The target is an alpha/beta fold hydrolase from Pseudomonadota. The site spans helices, strands and loops, with leucines and tyrosines set among polar residues. All structures and binding effects here are computed estimates that only experiments could confirm.

Target sequence: MQAYAAQRKSEELTLYLEGDGFAWLNSQQPSFDPTPLDPLALHLALAQPNGNAAYLGRPCQYLGTNEQPCQQRYWTGARFADEVVHSLDQAANQLKARAGAQRLVLVGYSGGGALALLLAARRKDVVRVVTVAGNLDHAAWTTHHRLTPLLDSLNPAQMRTRLATVAQVHLLGEQDWVVPPELAEAFIAAYPPTHRAQTRVLPGYDHRCCWVEHWPRLWQQLP

Starting nanobody (VHH): QVQLVETGGGLVQPGGSLRLSCTASGFQFIFFDMTWYRQAPGKQRELVAVIDSILGSTNYTDSVRGRFTISRDNTKNMVYLQMNSLKPEDTAVYYCNVGHLKSWGQGTQVTVSS

This is the structural model for those sequences.
């Protein structure tokens, strides 16, 4: 038997949100196709040991269209824009309905962490957000790396009052140089004291290593 | 374990048609986008077509748009690629996949030559 009882109805659906993918060809040139070269969130979804798991790619990933509103700004400066979050929110509604689910768990990898929080902020049916090496406050992240700010994007840091009421587990790689644990810890420290968020720093993990291999165990250890 | 088995390849003359099939198992098929890739000799593997899990929306790389059609059957866990108006440039091994997962089946050879 597969690890899932595949396609049976369940009270919960877990939705996996991909990272930013292949957004740039180099430091100054946006890519023509944001599809990730190695999709960690997809691998996590497929490795979930039980329950229903679904995967949401980012808008315009896989294959873009030349005559649609898919534009390079949606995987660069506007990657967390309201219309991007709205598109994912509608996709979440469809997958929830297909699963017959009443509640959602959102799992966001890297930039998908920001998206998971932004979705949770506008929904009432998200019982938990889990981030994996999540980029949460993207303004702090771009400042840390001396990158161009994402000025056309929503930022979870501006929604802390709402987000503090959402149960959250932020899994952080001790060796993560792309999204250092300190950024998530600072994000959480700015919550009101009654927040429902926690962090877990995993020794030896980095931005990509060891999440997929250990996901079944990590998943089962989630509160 | 994800398993993907591609069939339906063969030798065909330019302008001809083929229909590729992919049988998928080992995961909850209805919750995942499905893709077709191809790899011509000496070239990098490239994404050809995608069909999403939500509305069945499709998209294609420019070189095949209007000639190829991806479809899926969620009751049989199958993905198809209807390939019409084939050109010698379409010669490649074709692979289906779950999204763009880096684990691949054997693929199916398509050869377009006179």
């Amino acid at each position: 038997m597969q690890a899932y009882a595949a396609q049976r109805k369940s009270e919960e659906l877990t939705l996996y949100l991909e990272g930013d993918g292949f957004a740039w060809l180099n430091s100054q040139q946006p890519s023509f196709d944001p599809t990730p070269l190695d999709p960690l969130a997809l691998h996590l979804a497929l490795a979930q040991p039980n329950g229903n798991a679904a995967y949401l790619g980012r808008p315009c990933q896989y294959l873009g269209t030349n005559e649609q509103p898919c534009q390079q700004r949606y995987w660069t400066g506007a990657r967390f824009a309201d219309e991007v979050v709205h598109s994912l929110d509608q996709a979440a509604n469809q997958l929830k309905a297909r699963a017959g689910a009443q509640r959602l768990v959102l799992v966001g990898y890297s930039g998908g962490g920001a998206l998971a929080l932004l979705l949770a902020a506008r929904r009432k049916d998200v019982v938990r957000v889990v981030t994996v090496a999540g980029n949460l406050d993207h303004a702090a992240w771009t400042t840390h790396h001396r990158l161009t700010p994402l000025l056309d994007s929503l930022n979870p840091a501006q929604m802390r009052t709402r987000l503090a009421t959402v149960a959250q587990v932020h899994l952080l790689g001790e060796q993560d140089w792309v999204v250092p644990p300190e950024l998530a810890e600072a994000f959480i420290a700015a919550y009101p004291p009654t927040h429902r968020a926690q962090t877990r720093v995993l020794p030896g993990y980095d931005h990509r290593c060891c999440w997929v291999e250990h996901w079944p165990r990590l998943w089962q250890q989630l509160p | 374990q994800v398993q993907l088995v591609e069939t339906g390849g063969g030798l065909v003359q330019p302008g001809g048609s083929l229909r590729l099939s992919c049988t998928a198992s080992g995961f909850q098929f209805i919750f995942f986008d499905m893709t077709w890739y191809r790899q011509a000799p000496g070239k990098q593997r490239e994404l050809v077509a995608v069909i999403d899990s939500i509305l069945g929306s499709t998209n294609y790389t420019d070189s095949v748009r209007g000639r190829f059609t991806i479809s899926r059957d969620n009751t049989k866990n199958m993905v198809y690629l209807q390939m019409n108006s084939l050109k010698p440039e379409d010669t490649a091994v074709y692979y289906c996949n779950v999204g763009h997962l880096k684990s691949w089946g054997q693929g199916t050879q398509v050869t377009v030559s006179s």

Numbering is sequential along each chain rather than by an antibody scheme. Each variant makes substitutions in the parent, the best binder so far.

## Variant 1: I30W

Binder I30, in CDR1, touches target R98 and hydrogen-bonds to it through the backbone. I30W is predicted to diminish binding and is dropped. No reliable pose emerges, but tryptophan may be too bulky beside the arginine.

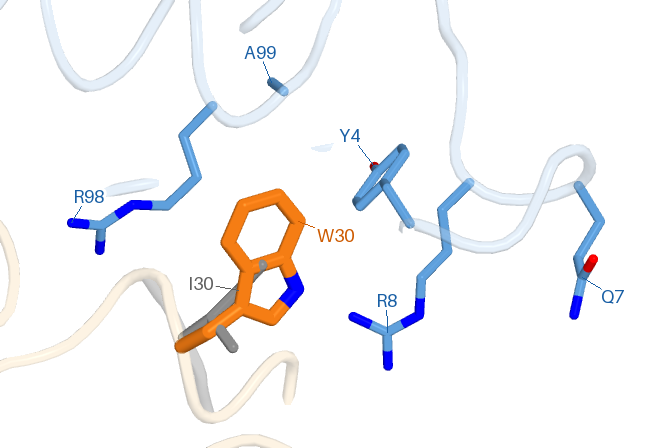
I30W near target Y4, R98 and A99, with the old side chain gray, the new one orange and target residues blue. These views use one predicted model apiece and draw its polar contacts as dashes; the text follows the consensus of the predictions, so the two can differ.

## Variant 2: F32Y and I54L

Binder F32 in CDR1 contacts target L42, A45, L46 and Y55, while I54 in CDR2 meets target A91, Q94, L95 and R98. With F32Y and I54L, predicted binding is weaker, so the parent stays. The pose is uncertain, and either a hydroxyl in a nonpolar patch or leucine's different branching could be responsible.

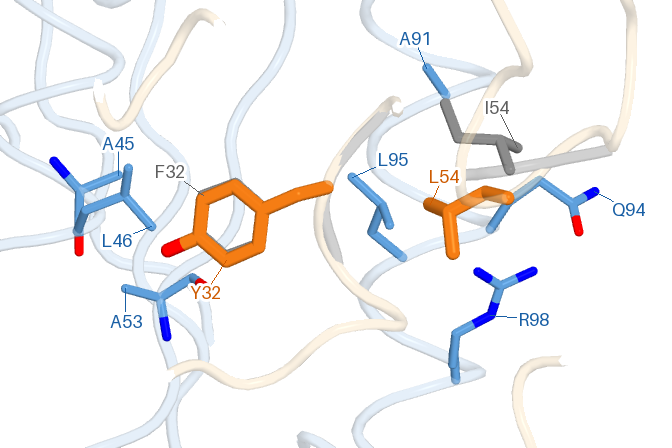
F32Y and I54L, overlaid on the parent's pose, near target A45, L46, Q94 and L95.

## Variant 3: Q28S

Q28S shortens a CDR1 glutamine that touches target Y4 and hydrogen-bonds to target N52 and the A53 backbone. Computed binding goes down sharply, and glutamine stays. The variant cannot be placed reliably, but serine is probably too short to make both bonds.

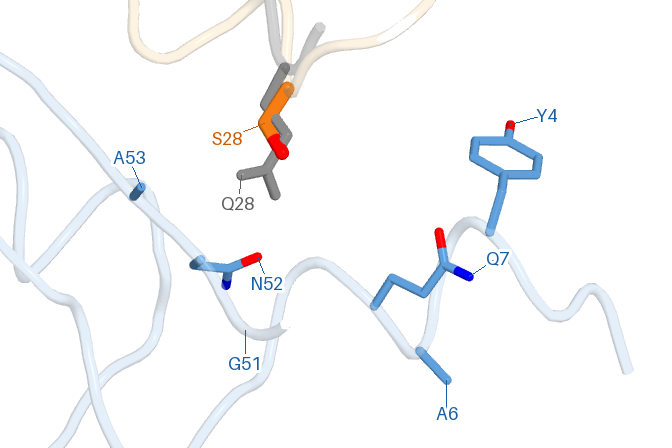
Q28S near target Y4, N52 and A53.

## Variant 4: F29Y and S53Y

Binder F29 in CDR1 has no consistent target contact, and the backbone of S53 in CDR2 hydrogen-bonds to target R98. Together F29Y and S53Y are predicted to diminish binding greatly, and both are discarded. Crowding at position 53 is plausible, though there is no dependable pose and neither substitution is tested alone.

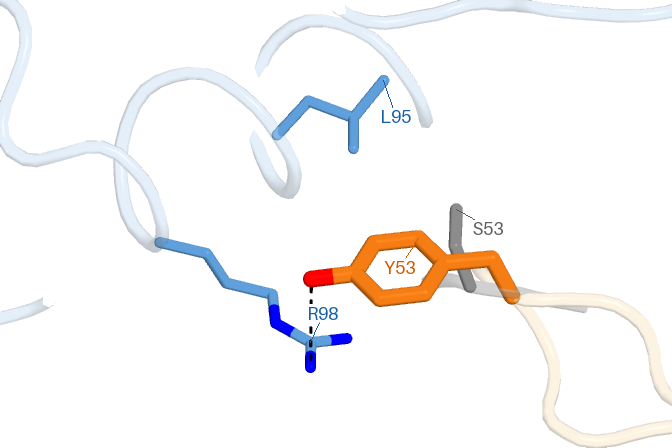
S53Y beside target L95 and R98.

## Variant 5: F31I

F31I replaces a CDR1 ring lying among target L13, N52, A53, A54, R98 and A99. Predicted binding is weaker, so phenylalanine remains. The new contacts are unresolved, but isoleucine may fill this space between strands and helix less fully.

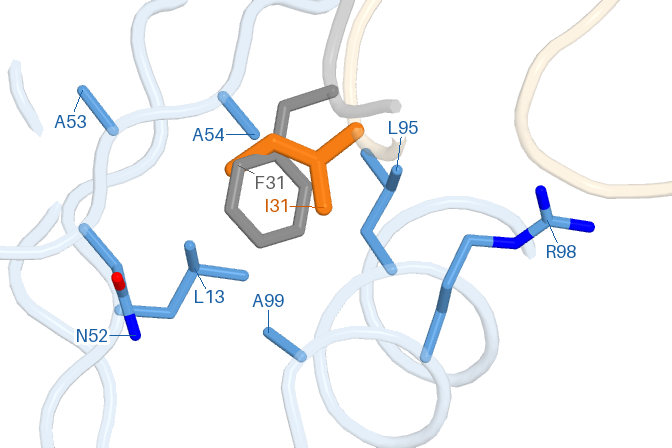
F31I among target L13, A54, R98 and A99.

## Variant 6: L55Y and G99A

Binder L55 in CDR2 only grazes target Q94, and G99 in CDR3 hardly reaches target L42 and Y62. With L55Y and G99A, predicted binding is much stronger, and this variant becomes the parent.

Binder Y55 now rests against target Q94, and binder A99 contacts target L42, Y55 and Y62. Both substitutions seem to fill loose spots, one with a broad ring and the other with a methyl group, but their contributions cannot be separated.

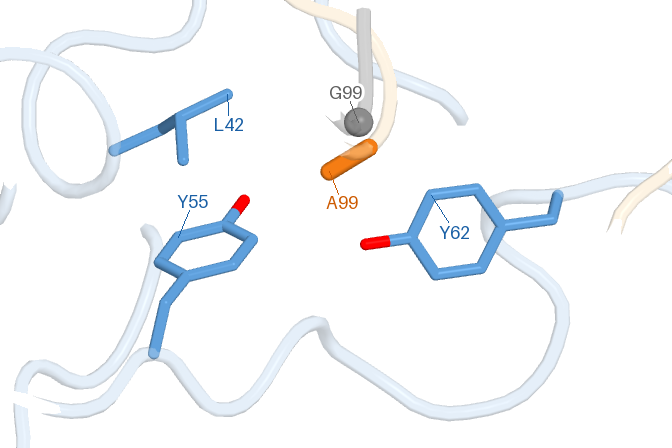
G99A among target L42, Y55 and Y62.

## Variant 7: Q28F and H100F

Binder Q28 hydrogen-bonds to target N52 and A53. H100 in CDR3 sits among target T35, P36, P39, Y55 and Y62, hydrogen-bonding to that Y55. With Q28F and H100F, computed binding goes down steeply, and neither is kept. No trustworthy pose results, but phenylalanine cannot make these side-chain bonds, which may matter at either position.

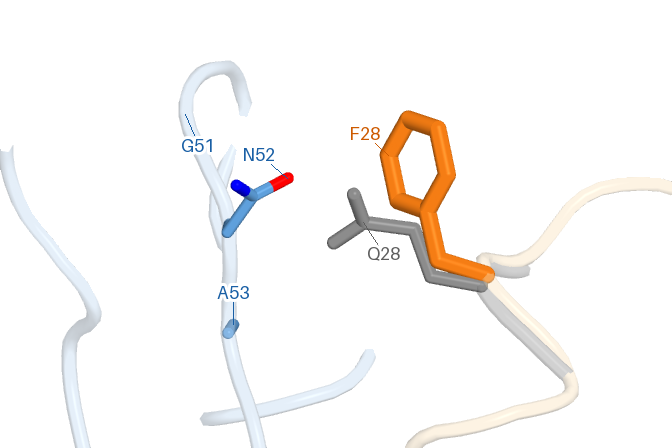
Q28F, overlaid on the parent's pose, near target G51, N52 and A53.

## Variant 8: F27D

Binder F27 in CDR1 leans on target L46. F27D is predicted to diminish binding greatly and is dropped. Its placement is uncertain, though a charged carboxylate is probably a poor partner for leucine.

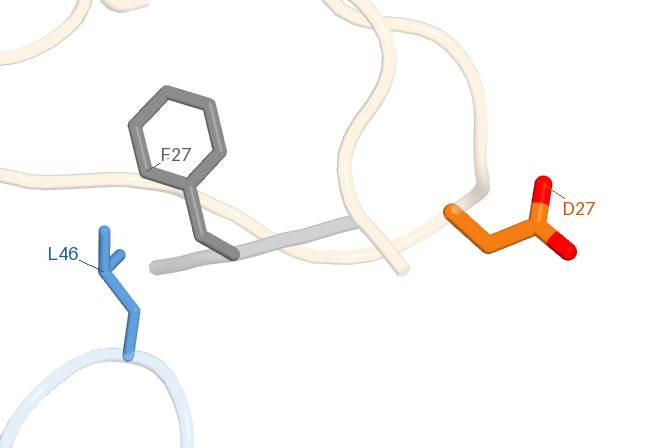
F27D, overlaid on the parent's pose, beside target L46.

## Variant 9: L101V

L101V shortens a CDR3 side chain that contacts target L42, H43 and L46. Predicted binding is much weaker, and leucine stays. There is no clear pose to inspect, but valine, although also nonpolar, may fall short of this helix.

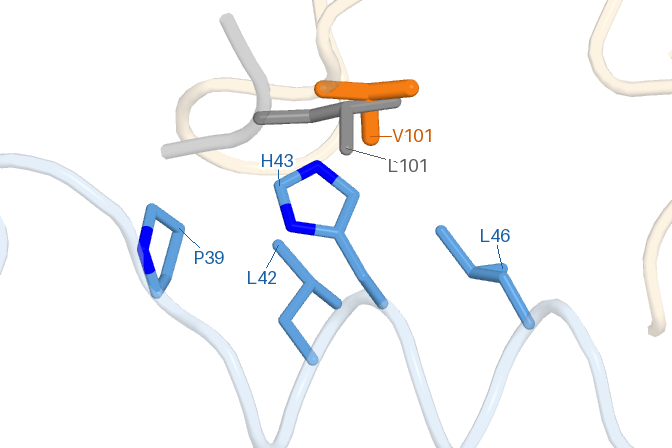
L101V near target P39, L42, H43 and L46.

## Variant 10: Q28S

Q28S is now made in the parent carrying L55Y and G99A, where the glutamine still bonds to target N52 and the A53 backbone. Computed binding again goes down sharply, leaving the parent unchanged. Serine only brushes target A53 and makes neither bond, suggesting that this position needs reach as well as polarity.

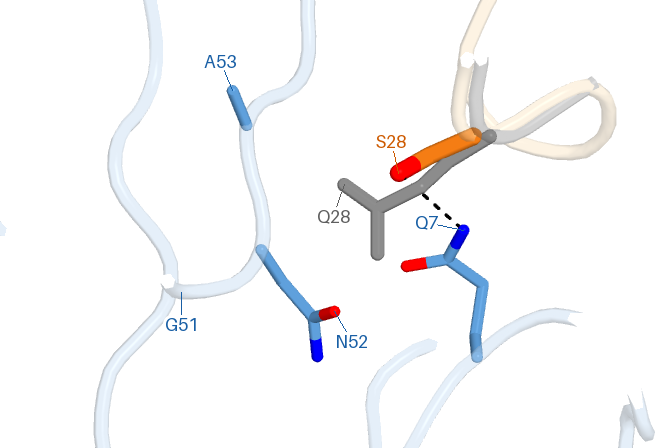
Q28S near target Q7, G51, N52 and A53.

## Variant 11: F27L and Y55L

F27L replaces the binder ring touching target L46, and Y55L restores the starting residue beside target Q94. Predicted binding is much weaker, so both rings stay. The pose is unreliable, and lost contact surface at either position could explain the result.

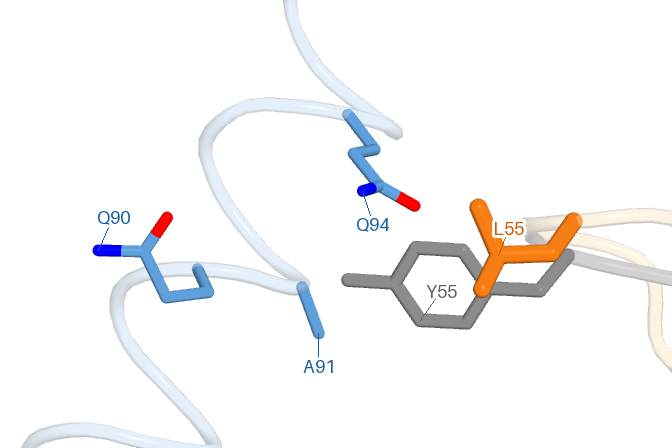
Y55L near target Q90, A91 and Q94.

## Variant 12: N59D

Binder N59 in CDR2 touches target L63 and E67 and hydrogen-bonds to the L63 backbone. N59D is predicted to diminish binding and is not kept. Aspartate still touches L63 but loses the bond, and its negative charge probably repels nearby E67. Binder H100 also loses contact with target Y62.

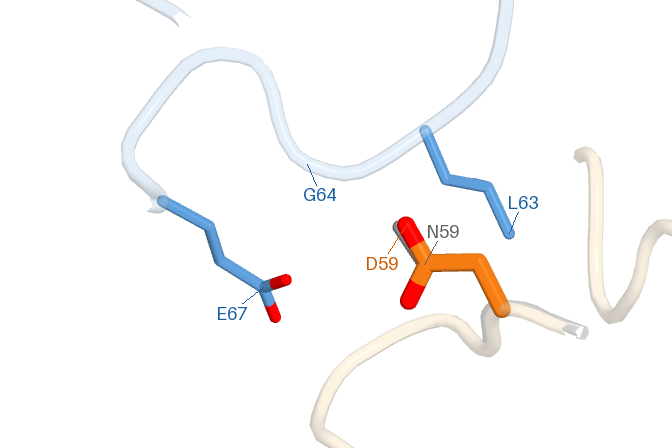
N59D beside target L63, G64 and E67.

## Variant 13: A99V

A99V enlarges the binder residue nestled against target L42, Y55 and Y62. Computed binding goes down steeply, and alanine remains. Valine keeps only the Y62 contact, while binder H100 leaves target Y62 and bonds to the target Q61 backbone. The branched side chain probably displaces CDR3 from a space that suits a methyl group.

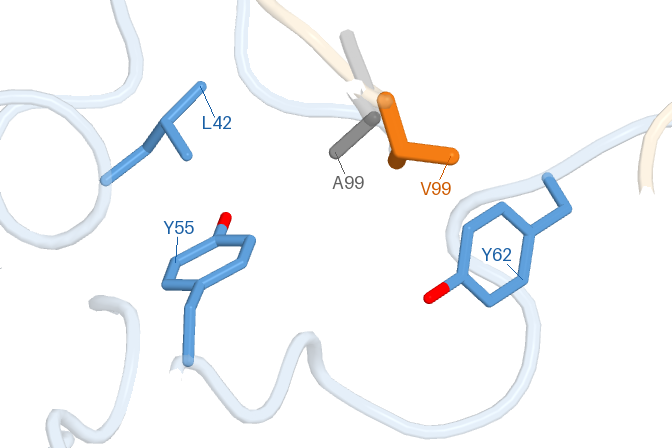
A99V among target L42, Y55 and Y62.

## Variant 14: F31M and Y55F

F31M replaces the binder ring between the target's strands and helix, and Y55F removes the hydroxyl from the binder tyrosine touching target Q94. Predicted binding is weaker, and the parent stands.

Binder F55 still meets Q94. Methionine contacts target L13, A54, L95 and R98 but loses N52, A53 and A99. Together with F31I, this suggests a preference for a ring at position 31, although the missing hydroxyl may also contribute.

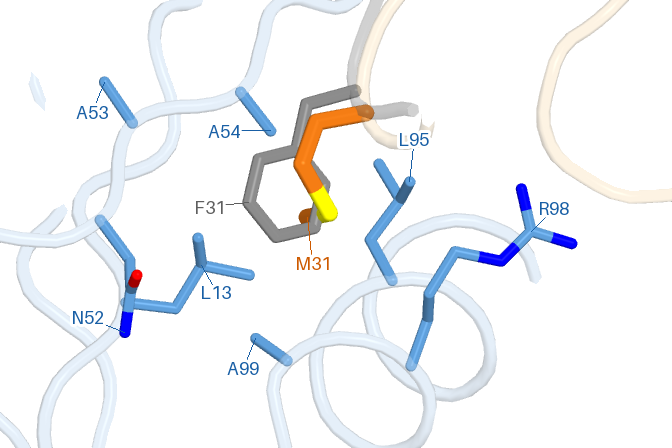
F31M among target L13, A54, L95 and R98.

## Variant 15: H100L

Binder H100 contacts target T35, P36, P39 and Y62 and hydrogen-bonds to target Y55. H100L is predicted to diminish binding, so histidine stays. Leucine loses target P36 and Y55, and binder A99 and L101 both lose target L42. The flat, polar ring may help seat the neighbouring CDR3 residues.

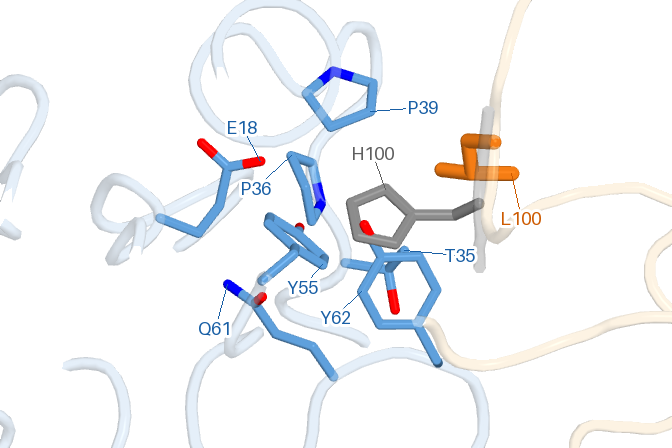
H100L among target T35, P36, P39, Y55 and Y62.

## Variant 16: D33R and K102S

Binder D33 in CDR1 touches and hydrogen-bonds to target Y62, while K102 in CDR3 skims target P36, L37 and P39. With D33R and K102S, computed binding goes down sharply, and both are dropped.

Arginine still touches Y62 but bonds to the target Q61 backbone instead, and serine makes no lasting contact. Binder I30 gains target Y4, while binder A99 loses target L42 and H100 loses target T35. The long arginine may shift the loops, though removing the lysine could also matter.

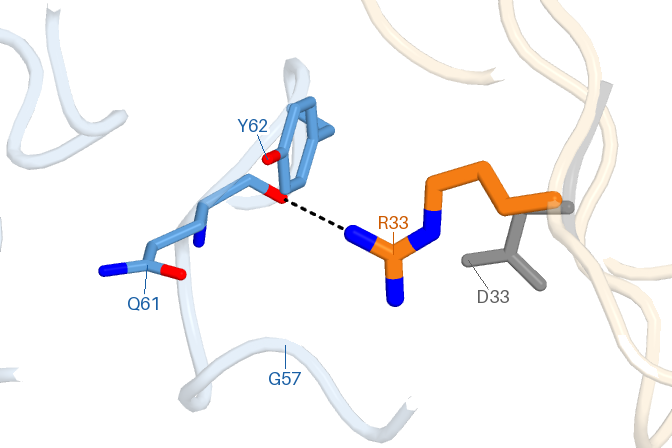
D33R near target G57, Q61 and Y62.

## Variant 17: I54V

I54V trims one carbon from the binder residue that touches target A91, Q94 and L95 and bonds through its backbone to target R98. It is predicted to boost binding greatly, and the variant becomes the parent.

Valine keeps the same contacts, so these alone do not explain the gain. Elsewhere, binder F31 gains a backbone-to-backbone hydrogen bond with target Y55, and binder D52 meets target T65. The smaller side chain may let both loops settle closer.

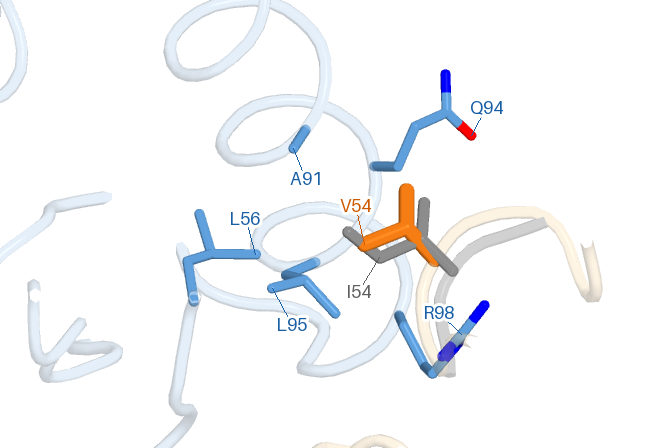
I54V near target A91, Q94, L95 and R98.

## Variant 18: D33Y and T35P

Binder D33 hydrogen-bonds to target Y62, which binder T35, also in CDR1, touches only lightly. With D33Y and T35P, predicted binding is much weaker, and the parent is retained.

The new tyrosine contacts target L42, Y55 and Y62 without the hydrogen bond, and proline has no stable contact. Binder Q28, N59 and Y60 gain contacts, but binder V2, D52 and Y55 lose target L46, T65 and E67, respectively. The lost bond or backbone strain from proline may outweigh the added packing.

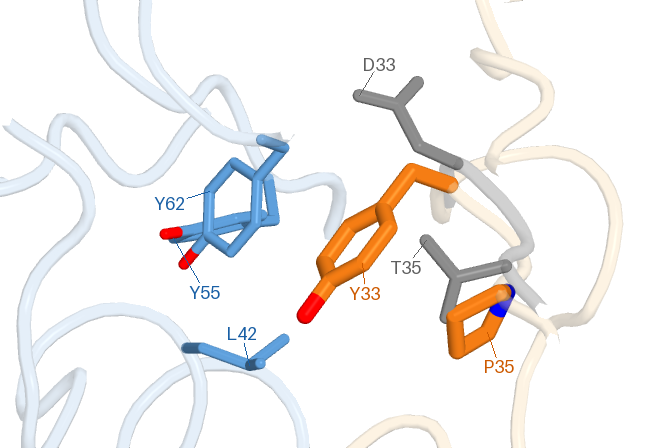
D33Y and T35P near target L42, Y55 and Y62.

## Final design

The best design is variant 17, which carries L55Y, G99A and I54V. Its predicted binding is much stronger than that of the starting nanobody, and its interface is modelled with confidence.

Final sequence: QVQLVETGGGLVQPGGSLRLSCTASGFQFIFFDMTWYRQAPGKQRELVAVIDSVYGSTNYTDSVRGRFTISRDNTKNMVYLQMNSLKPEDTAVYYCNVAHLKSWGQGTQVTVSS

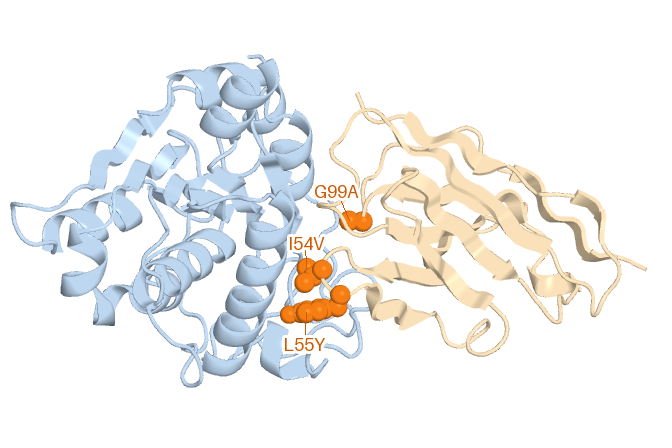
The final complex, with the target pale blue, the binder pale orange and the side chains changed by I54V, L55Y and G99A as orange spheres.

## What the target wants

The predictions favor nonpolar cover for the target's L42–L46 helix, supplied by binder F27, F32 and L101, and an aromatic ring at binder position 31 between the strands and target R98. Size appears to matter closely. Valine is favored at binder position 54, and alanine at 99 with tyrosine at 55 is favored as a pair.

The favored polar anchors are binder Q28 to target N52 and A53, D33 to target Y62, N59 to the target L63 backbone, and H100 to target Y55. The backbones of binder residues 30, 53 and 54 hold target R98.

The predictions argue against shortening binder Q28 or L101, replacing the rings at 31 or 100 with aliphatic chains, placing aspartate at 27 or 59, and adding bulk such as tryptophan at 30 or valine at 99.